# Substitutions in a nanobody modelled against a DUF1905 protein

The target is a DUF1905 domain-containing protein from Actinomycetes.

Target sequence: MPTFTAEIHRFPGPGGWHYVPVPPETADHFAPGMTRVAARIGATHWATSLLPKGDGTRFLALKAAVRKSEGLHEGDVVTVELEPGHRGG

Starting nanobody, numbered sequentially like the target: QVQLVETGGGLVQAGGSLRLSCAASGSTSSLASVGWFRQAPGKEREFVATILLFLGSTYYADSVKGRFTISRDNGKNMVYLQMHSLKPEDTAIYYCAASPDSVGGDPSDYEYWGQGTQVTVSS

In silico complex, binder last:
């Protein structure tokens, strides 16, 4: 039942995503690498992947539809619930 | 708003190499990821590799790790799949796929798809 809180960041440059870093203790509940998960913030559920960032950590992208549904912006702190995805990653 | 065209498919002997190209046109600056999937006869479309364009991060299916390399050429709106050590089991139609806001190993992660290019690996 992994749940975590994190601040929403944005990758610099054009096309840069909004994302949340996933704490290692939460990420370690899931298979390493790019791994399919079911995520929830508030009332919004979506399928996505834990993504290696290249520095030994993983992150979760927050696509525009999720941000619009929950009124989320860069700098906000959110609580995210993760479950294993339909296809193991 | 984005169109993808694959080229570079063909017939190659087992152990050989081939490079696939995916040319993107349209609103390409809005793309977040470009990936490759493949489909053999009678099988479901399967993930091969993907690249997160703004970060340059690459991700691979276990079956192709160490043999295939995905890369990009930002100046030409091109993404490549370099394939080495090809096996008959790599025979499939290879599809380029792109997403404006996602990346992953599932076809549902991608909004735009090319027509596919056939790769046939003979023994």
């Amino acid at each position: 039942m992994p749940t975590f809180t994190a601040e929403i960041h944005r990758f610099p440059g054009p096309g840069g995503w909004h994302y949340v870093p996933v704490p290692p203790e939460t990420a370690d509940h899931f298979a390493p690498g790019m791994t399919r998960v079911a995520a929830r913030i508030g009332a919004t559920h979506w399928a996505t992947s834990l993504l290696p960032k290249g520095d030994g950590t993983r992150f979760l992208a927050l696509k525009a539809a999720v941000r619009k549904s929950e009124g989320l912006h860069e700098g906000d702190v959110v609580t995210v619930e993760l479950e294993p995805g339909h296809r193991g990653g | 708003q984005v169109q993808l065209v694959e080229t570079g498919g063909g017939l190659v002997q087992a152990g050989g190499s081939l490079r696939l190209s995916c040319a993107a046109s349209g609103s390409t600056s809005s793309l977040a990821s470009v990936g490759w999937f493949r489909q053999a006869p009678g099988k479901e479309r399967e993930f091969v590799a993907t690249i997160l364009l703004f970060l340059g991060s690459t991700y691979y299916a276990d079956s192709v790790k160490g043999r295939f390399t995905i890369s990009r050429d930002n100046g030409k709106n091109m993404v490549y799949l370099q394939m080495h050590s090809l096996k008959p089991e790599d025979t499939a139609i290879y599809y380029c796929a792109a997403s404006p806001d996602s990346v992953g190993g599932d076809p549902s992660d991608y909004e735009y798809w090319g027509q596919g290019t056939q790769v046939t690996v003979s023994s």

Every structure and effect described here comes from a structural model, so each is a plausible prediction that no experiment has checked.

## The CDR3 and CDR2 loops

Binder Gly105, in CDR3, only grazes target Met34. Does the Gly105→Ile candidate lose affinity for the target? No, it is predicted to gain affinity, and it becomes the parent sequence, the one on which further substitutions are made.

Ile105 packs against target Met34, Thr35 and Arg36, and its backbone hydrogen-bonds to target Ser49. The pose shifts, taking binder Phe54 from target Phe11, Gly16 and Trp17 to Pro12, Gly13 and Pro14. A branched hydrocarbon side chain probably covers surface that glycine left bare.

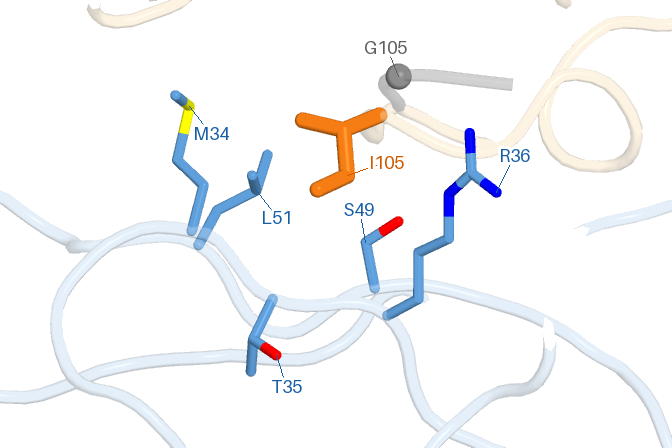
Gly105→Ile beside target Met34, Thr35, Arg36 and Ser49, with the old side chain gray, the new one orange and target residues blue. These views use one predicted model apiece and draw its polar contacts as dashes; only those that persist from model to model count as bonds in the text.

Binder Leu53, in CDR2, has no lasting contact with the target. Should we expect Leu53→Ile to leave binding intact, or change it? Predicted binding stays about the same, and the parent sequence is kept. Isoleucine makes no steady contact either, so exchanging these isomers probably matters little here.

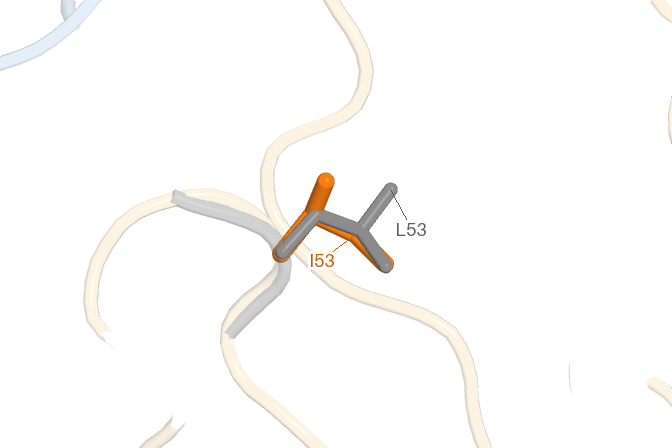
Leu53→Ile, with no target residue near enough to draw.

Binder Leu55 rests on target Phe11, while Asp106, next to Ile105, forms a salt bridge with target Arg36. True or false: with Leu55→Ser + Ile105→Val + Asp106→Asn, the binder no longer binds as well as the parent sequence? True, it is predicted to bind less well.

Ser55 loses target Phe11, Val105 no longer reaches Thr35, and neutral Asn106 offers Arg36 a hydrogen bond in place of the salt bridge. Each substitution gives something up, so we cannot single one out.

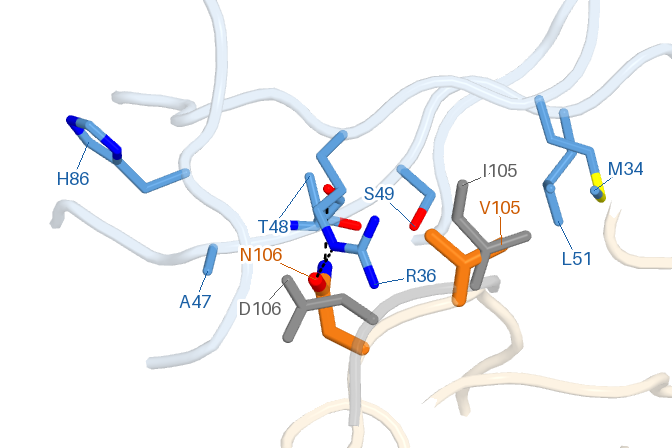
Asp106→Asn and Ile105→Val near target Met34, Arg36, Thr48 and Ser49.

Binder Phe54 and Leu55 cover the target stretch from Phe11 to Pro14. Binder Asp101 lies against target Lys63 and Ala64, hydrogen-bonding to the Ala64 backbone. Does Phe54→Asn + Leu55→Ile + Asp101→Tyr cost affinity? Yes, the predicted loss is large.

The model finds no reliable pose, so there are no new contacts to read. Removing an aromatic ring from one patch while crowding another with a ring could plausibly disturb both.

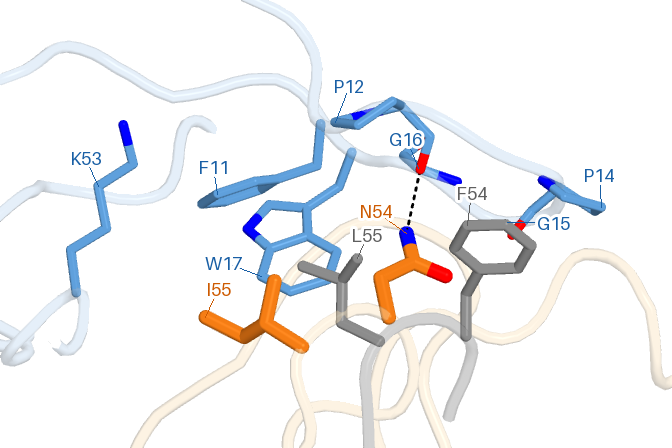
Phe54→Asn and Leu55→Ile with target Phe11, Pro12, Pro14 and Trp17.

Binder Leu52 packs against target Trp17. In CDR3, Gly104 skims target Ser49 and Leu51, and Pro107 skims Arg36. Will Leu52→Ile + Gly104→Asp + Pro107→Leu leave binding intact, or change it? The model has it changing greatly for the worse.

Ile52 keeps its contact, Leu107 has none that lasts, and Asp104 gains a salt bridge to target Arg36 and hydrogen bonds to Thr48 and Ser49. Yet binder Ile105 loses its hold on target Thr35 and its backbone bond to Ser49. Glycine and proline may shape this loop in a way that new polar contacts cannot make up for.

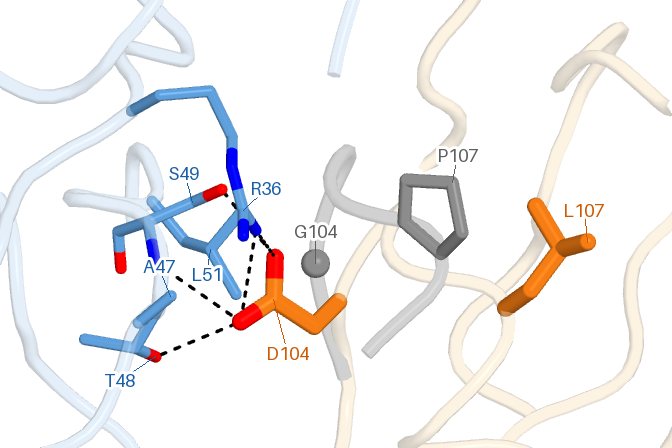
Gly104→Asp and Pro107→Leu near target Arg36, Thr48, Ser49 and Leu51.

## CDR3 beside target Lys63 and Ala64

Binder Ser99 makes no steady contact, whereas Asp101 sits against target Lys63 and Ala64. True or false: Ser99→Asp + Asp101→Glu binds less well than the parent sequence? True, and by a wide predicted margin. No dependable pose emerges, so contacts cannot tell us which substitution is responsible.

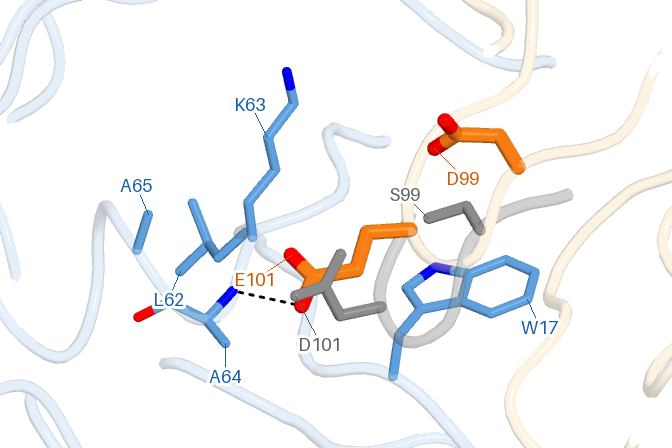
Asp101→Glu and Ser99→Asp with target Trp17, Lys63 and Ala64.

Now take binder Asp101 alone, with its hydrogen bond to the backbone of target Ala64. Does Asp101→Glu lose affinity? Yes, predicted affinity falls sharply.

Glu101 still touches target Ala64 but loses that bond and the packing against Lys63. The charge is unchanged, which suggests that the position depends on aspartate's precise size and shape.

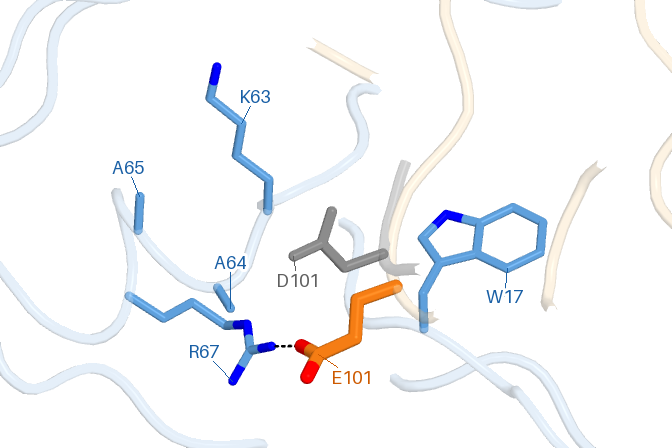
Asp101→Glu beside target Lys63, Ala64 and Arg67.

And what of binder Ser99, which stays clear of the target? Should we expect Ser99→Asp by itself to preserve binding, or change it? Predicted binding changes for the worse.

Asp99 finds no steady partner. Binder Ser102 and Ser108 pick up contacts with target Lys63, while hydrogen bonds from binder Ser108 to target Ala47 and from binder Asp109 to target Thr48 disappear. In this sequence, an unpaired charge seems to rearrange the loop unprofitably.

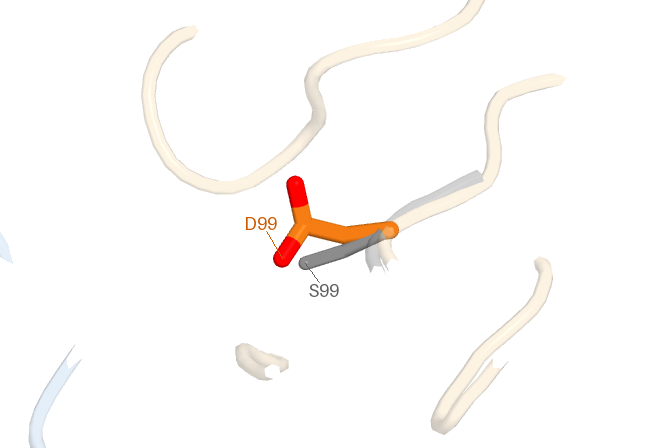
Ser99→Asp, with no target residue within drawing range.

## The surface from target Trp17 to Arg36

Binder Leu52 touches target Trp17, binder Phe54 lies on target Pro12, Gly13 and Pro14, and binder Val103 nestles among target Trp17, Leu51 and Phe59. True or false: Leu52→Ile + Phe54→Tyr + Val103→Leu weakens binding? True, and the predicted drop is large.

Ile52 holds on to target Trp17, but Tyr54 loses Pro12 and Leu103 loses Phe59. Even similar side chains may fit these nonpolar surfaces poorly, although we cannot divide the cost among them.

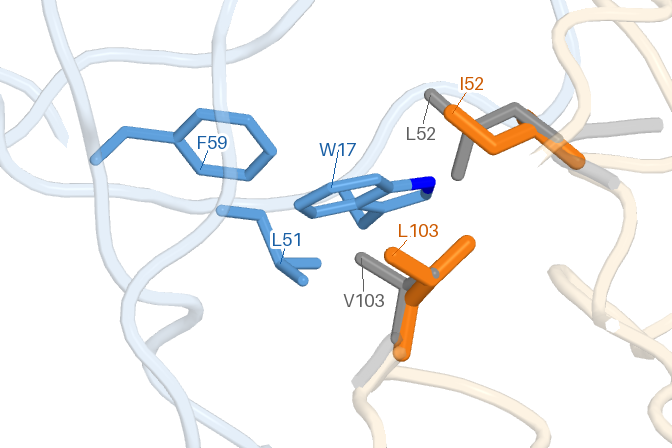
Val103→Leu and Leu52→Ile against target Trp17, Leu51 and Phe59.

Binder Ile105 spans target Met34 to Arg36, binder Asp106 pairs with that arginine, and Pro107 just brushes it. Does Ile105→His + Asp106→Tyr + Pro107→Asp lose affinity? Yes, the model predicts a loss.

The pose shifts, and His105 keeps only target Met34. Tyr106 packs against target Arg36 and reaches His86 and Arg87, while Asp107 has no steady partner. These new contacts apparently do not replace the lost salt bridge and isoleucine packing.

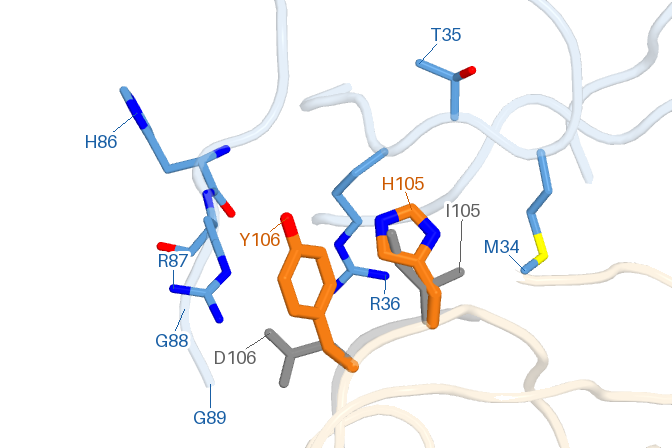
Asp106→Tyr and Ile105→His near target Met34, Arg36, His86 and Arg87, with the old binder laid onto the new pose.

## CDR3 positions 99 to 102 and the other loops

Binder Ser102 lightly touches target Trp17, Thr48, Ala61 and Lys63. Would Ser102→Lys leave binding intact, or change it? It is predicted to make binding much worse.

The model cannot place this candidate with confidence. A long, positive side chain probably has little room here, and target Lys63 may repel it.

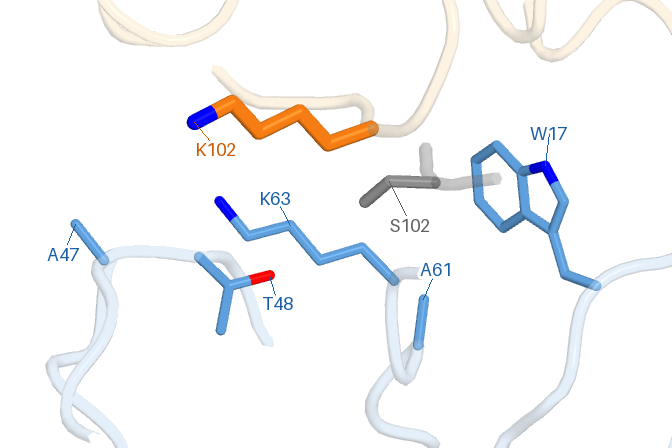
Ser102→Lys among target Trp17, Thr48, Ala61 and Lys63.

Binder Thr28, in CDR1, and Ser99 have no steady contacts, and Ser102 has only those light ones. True or false: Thr28→Ile + Ser99→Asp + Ser102→Gly binds less well than the parent sequence? False; it is predicted to bind better, and it becomes the new parent sequence.

Ile28 stays off the target and Gly102 only grazes it, but Asp99 now forms a salt bridge with target Lys63. Binder Ser108 and Asp109 trade their bonds to target Ala47 and Thr48 for bonds to Arg36, and binder Phe54 slips off target Pro12. Since Ser99→Asp alone was unfavorable, its companions seem to matter. Perhaps glycine lets the loop bring the two charges together.

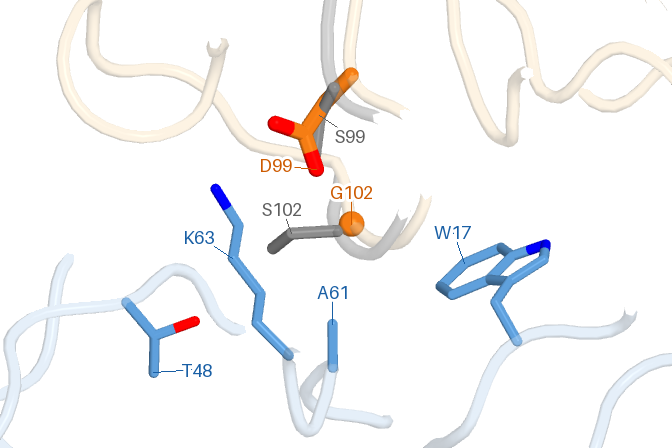
Ser102→Gly and Ser99→Asp with target Trp17, Ala61 and Lys63.

Binder Leu53 still has no lasting contact, and Pro100 merely skims target Trp17. Does Leu53→Ile + Pro100→Arg lose affinity? No, predicted affinity rises, and both substitutions enter the parent sequence.

Ile53 stays off the target, Arg100 only skims Trp17, and binder Phe54 regains target Pro12. These contacts explain little. The earlier neutral result for Leu53→Ile points toward Arg100, but that was in a different sequence.

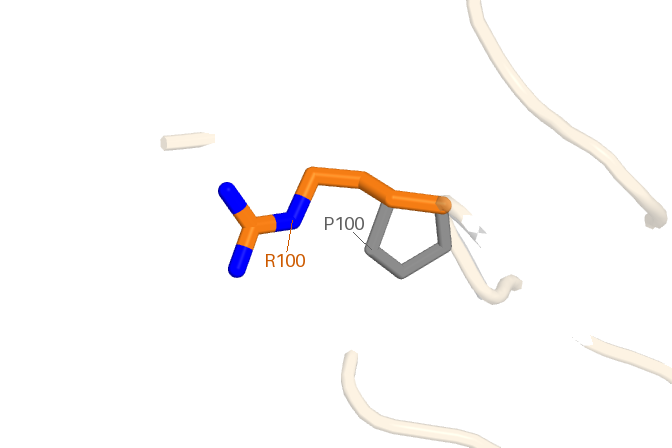
Pro100→Arg, with no target residue close enough to show.

In this parent sequence, binder Asp101 packs against target Lys63 and hydrogen-bonds to the Ala64 backbone. Should we expect Asp101→Thr to leave binding intact, or change it? The prediction is a large change for the worse.

Thr101 keeps both contacts, but the binder loses three others: Asp99 with target Lys63, Val103 with target Phe59, and Ile105 with target Thr35. Aspartate may therefore help position the whole loop, something neither threonine nor glutamate appears to reproduce.

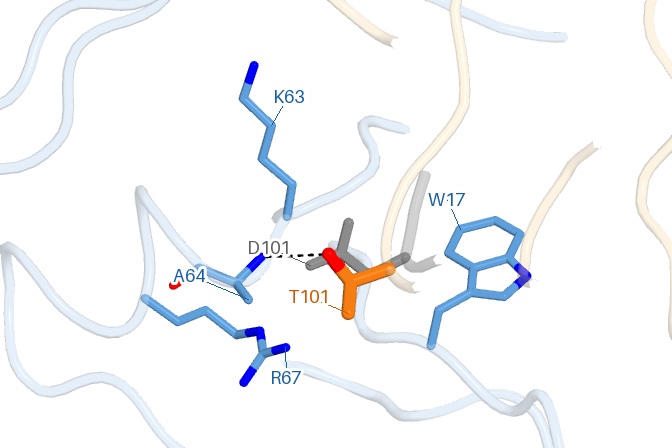
Asp101→Thr beside target Trp17, Lys63 and Ala64.

Binder Ala32, in CDR1, rests on target Trp17, binder Phe54 covers target Pro12 to Pro14, and binder Asp101 holds target Lys63 and Ala64. True or false: Ala32→Gly + Phe54→Leu + Asp101→Gly weakens binding? True; the model has it binding far less well.

All three smaller residues barely reach the target, and the same three CDR3 contacts vanish as with Thr101. Thinner packing and a displaced loop probably both contribute.

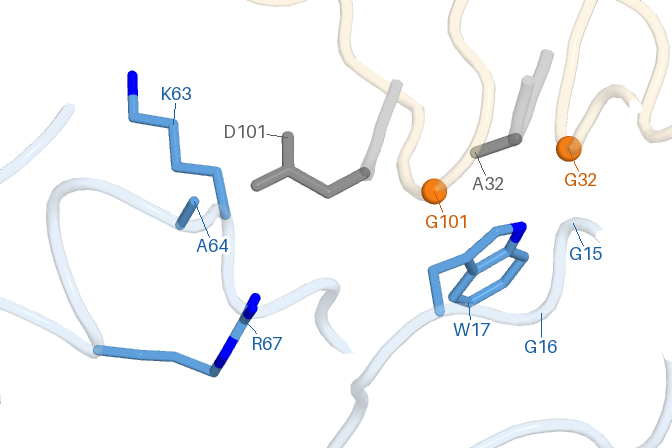
Asp101→Gly and Ala32→Gly with target Gly16, Trp17, Lys63 and Ala64.

Binder Ala32 touches target Trp17, while binder Tyr59, in CDR2, packs against target Met34, Leu51 and Pro52 and hydrogen-bonds to the Pro52 backbone. Does Ala32→Leu + Tyr59→Leu lose affinity? Yes, a great deal in the prediction.

The pose shifts. Leu32 still meets target Trp17, but Leu59 touches only Met34 and Arg36. Binder Asp101 gains a salt bridge to target Arg67, while binder Val103 leaves target Leu51 and Phe59. Losing tyrosine's ring and hydroxyl is a likely cause, though extra bulk at position 32 may share the blame.

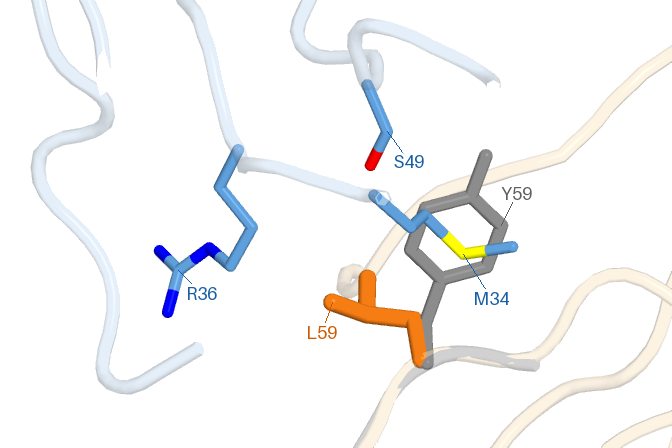
Tyr59→Leu near target Met34, Arg36 and Ser49, with the old binder overlaid on the new pose.

Binder Asp99 forms a salt bridge with target Lys63. Will going back with Asp99→Ser leave binding intact, or change it? Predicted binding changes for the worse.

Ser99 hardly touches the lysine. Binder Glu111 takes over the salt bridge, but binder Ser108 and Asp109 lose their bonds to target Arg36. So aspartate helps in this sequence although it hurt in an earlier one, probably because it can now reach its partner.

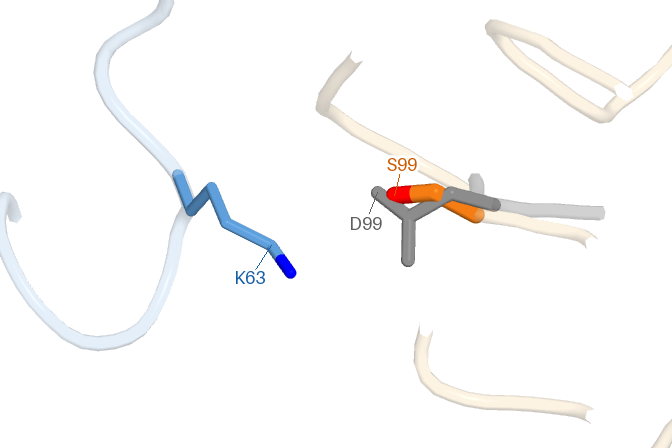
Asp99→Ser beside target Lys63.

Binder Asp99 and Asp106 pair with target Lys63 and Arg36 respectively, and binder Val103 sits against target Trp17, Leu51 and Phe59. True or false: Asp99→Tyr + Val103→Leu + Asp106→Gln binds less well than the parent sequence? True, with a large predicted loss.

No trustworthy pose is found. Removing two charge pairs while enlarging a well-packed side chain could account for that, but their separate effects are unknown.

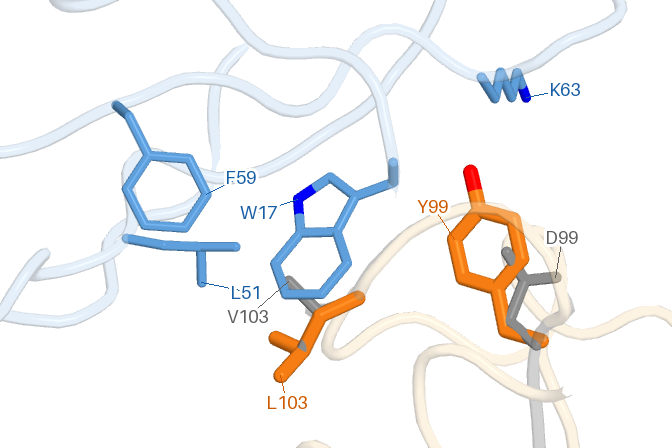
Val103→Leu and Asp99→Tyr with target Trp17, Leu51, Phe59 and Lys63.

## What this target wants from a binder

The best design carries Thr28→Ile + Leu53→Ile + Ser99→Asp + Pro100→Arg + Ser102→Gly + Gly105→Ile. It is predicted to bind far better than the starting nanobody, with a confidently modelled interface.

Its sequence: QVQLVETGGGLVQAGGSLRLSCAASGSISSLASVGWFRQAPGKEREFVATILIFLGSTYYADSVKGRFTISRDNGKNMVYLQMHSLKPEDTAIYYCAADRDGVGIDPSDYEYWGQGTQVTVSS

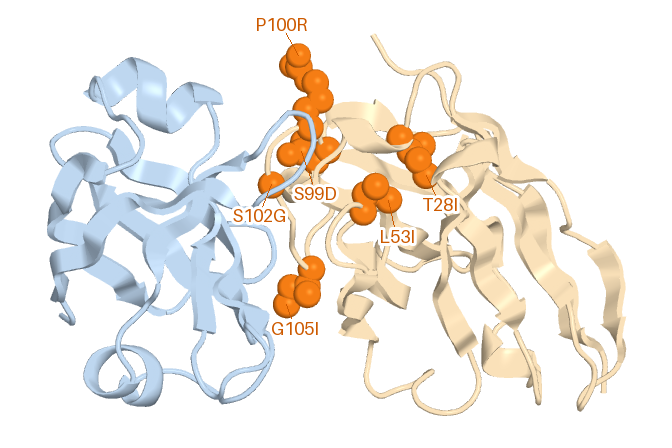
The whole final complex, with the target pale blue, the binder pale orange and side chains that differ from the start as orange spheres.

The predictions favor closely fitted nonpolar packing. In CDR3, that means isoleucine at 105 along target Met34 to Arg36, and valine at 103 against target Trp17, Leu51 and Phe59. Binder Ala32 and Leu52 also meet target Trp17, Leu55 meets target Phe11, and framework Phe47 meets target Met34. The aromatic Phe54 covers target Pro12 to Pro14, and Tyr59 adds both packing and a hydrogen bond at target Pro52. Most of these preferences are tentative, since they rest on modelled contacts or combined substitutions.

The predictions also favor well-placed acidic side chains: binder Asp106 and Asp109 for target Arg36, Asp101 beside target Lys63 and Ala64, and Asp99 for Lys63 when the loop lets it reach. Position 102 seems best kept small.

They argue against replacing Asp101, even with glutamate, against lysine at 102, and, less certainly, against disturbing Gly104 and Pro107. A new salt bridge is not enough on its own, because several candidates gain one, give up contacts elsewhere and are predicted to bind less well.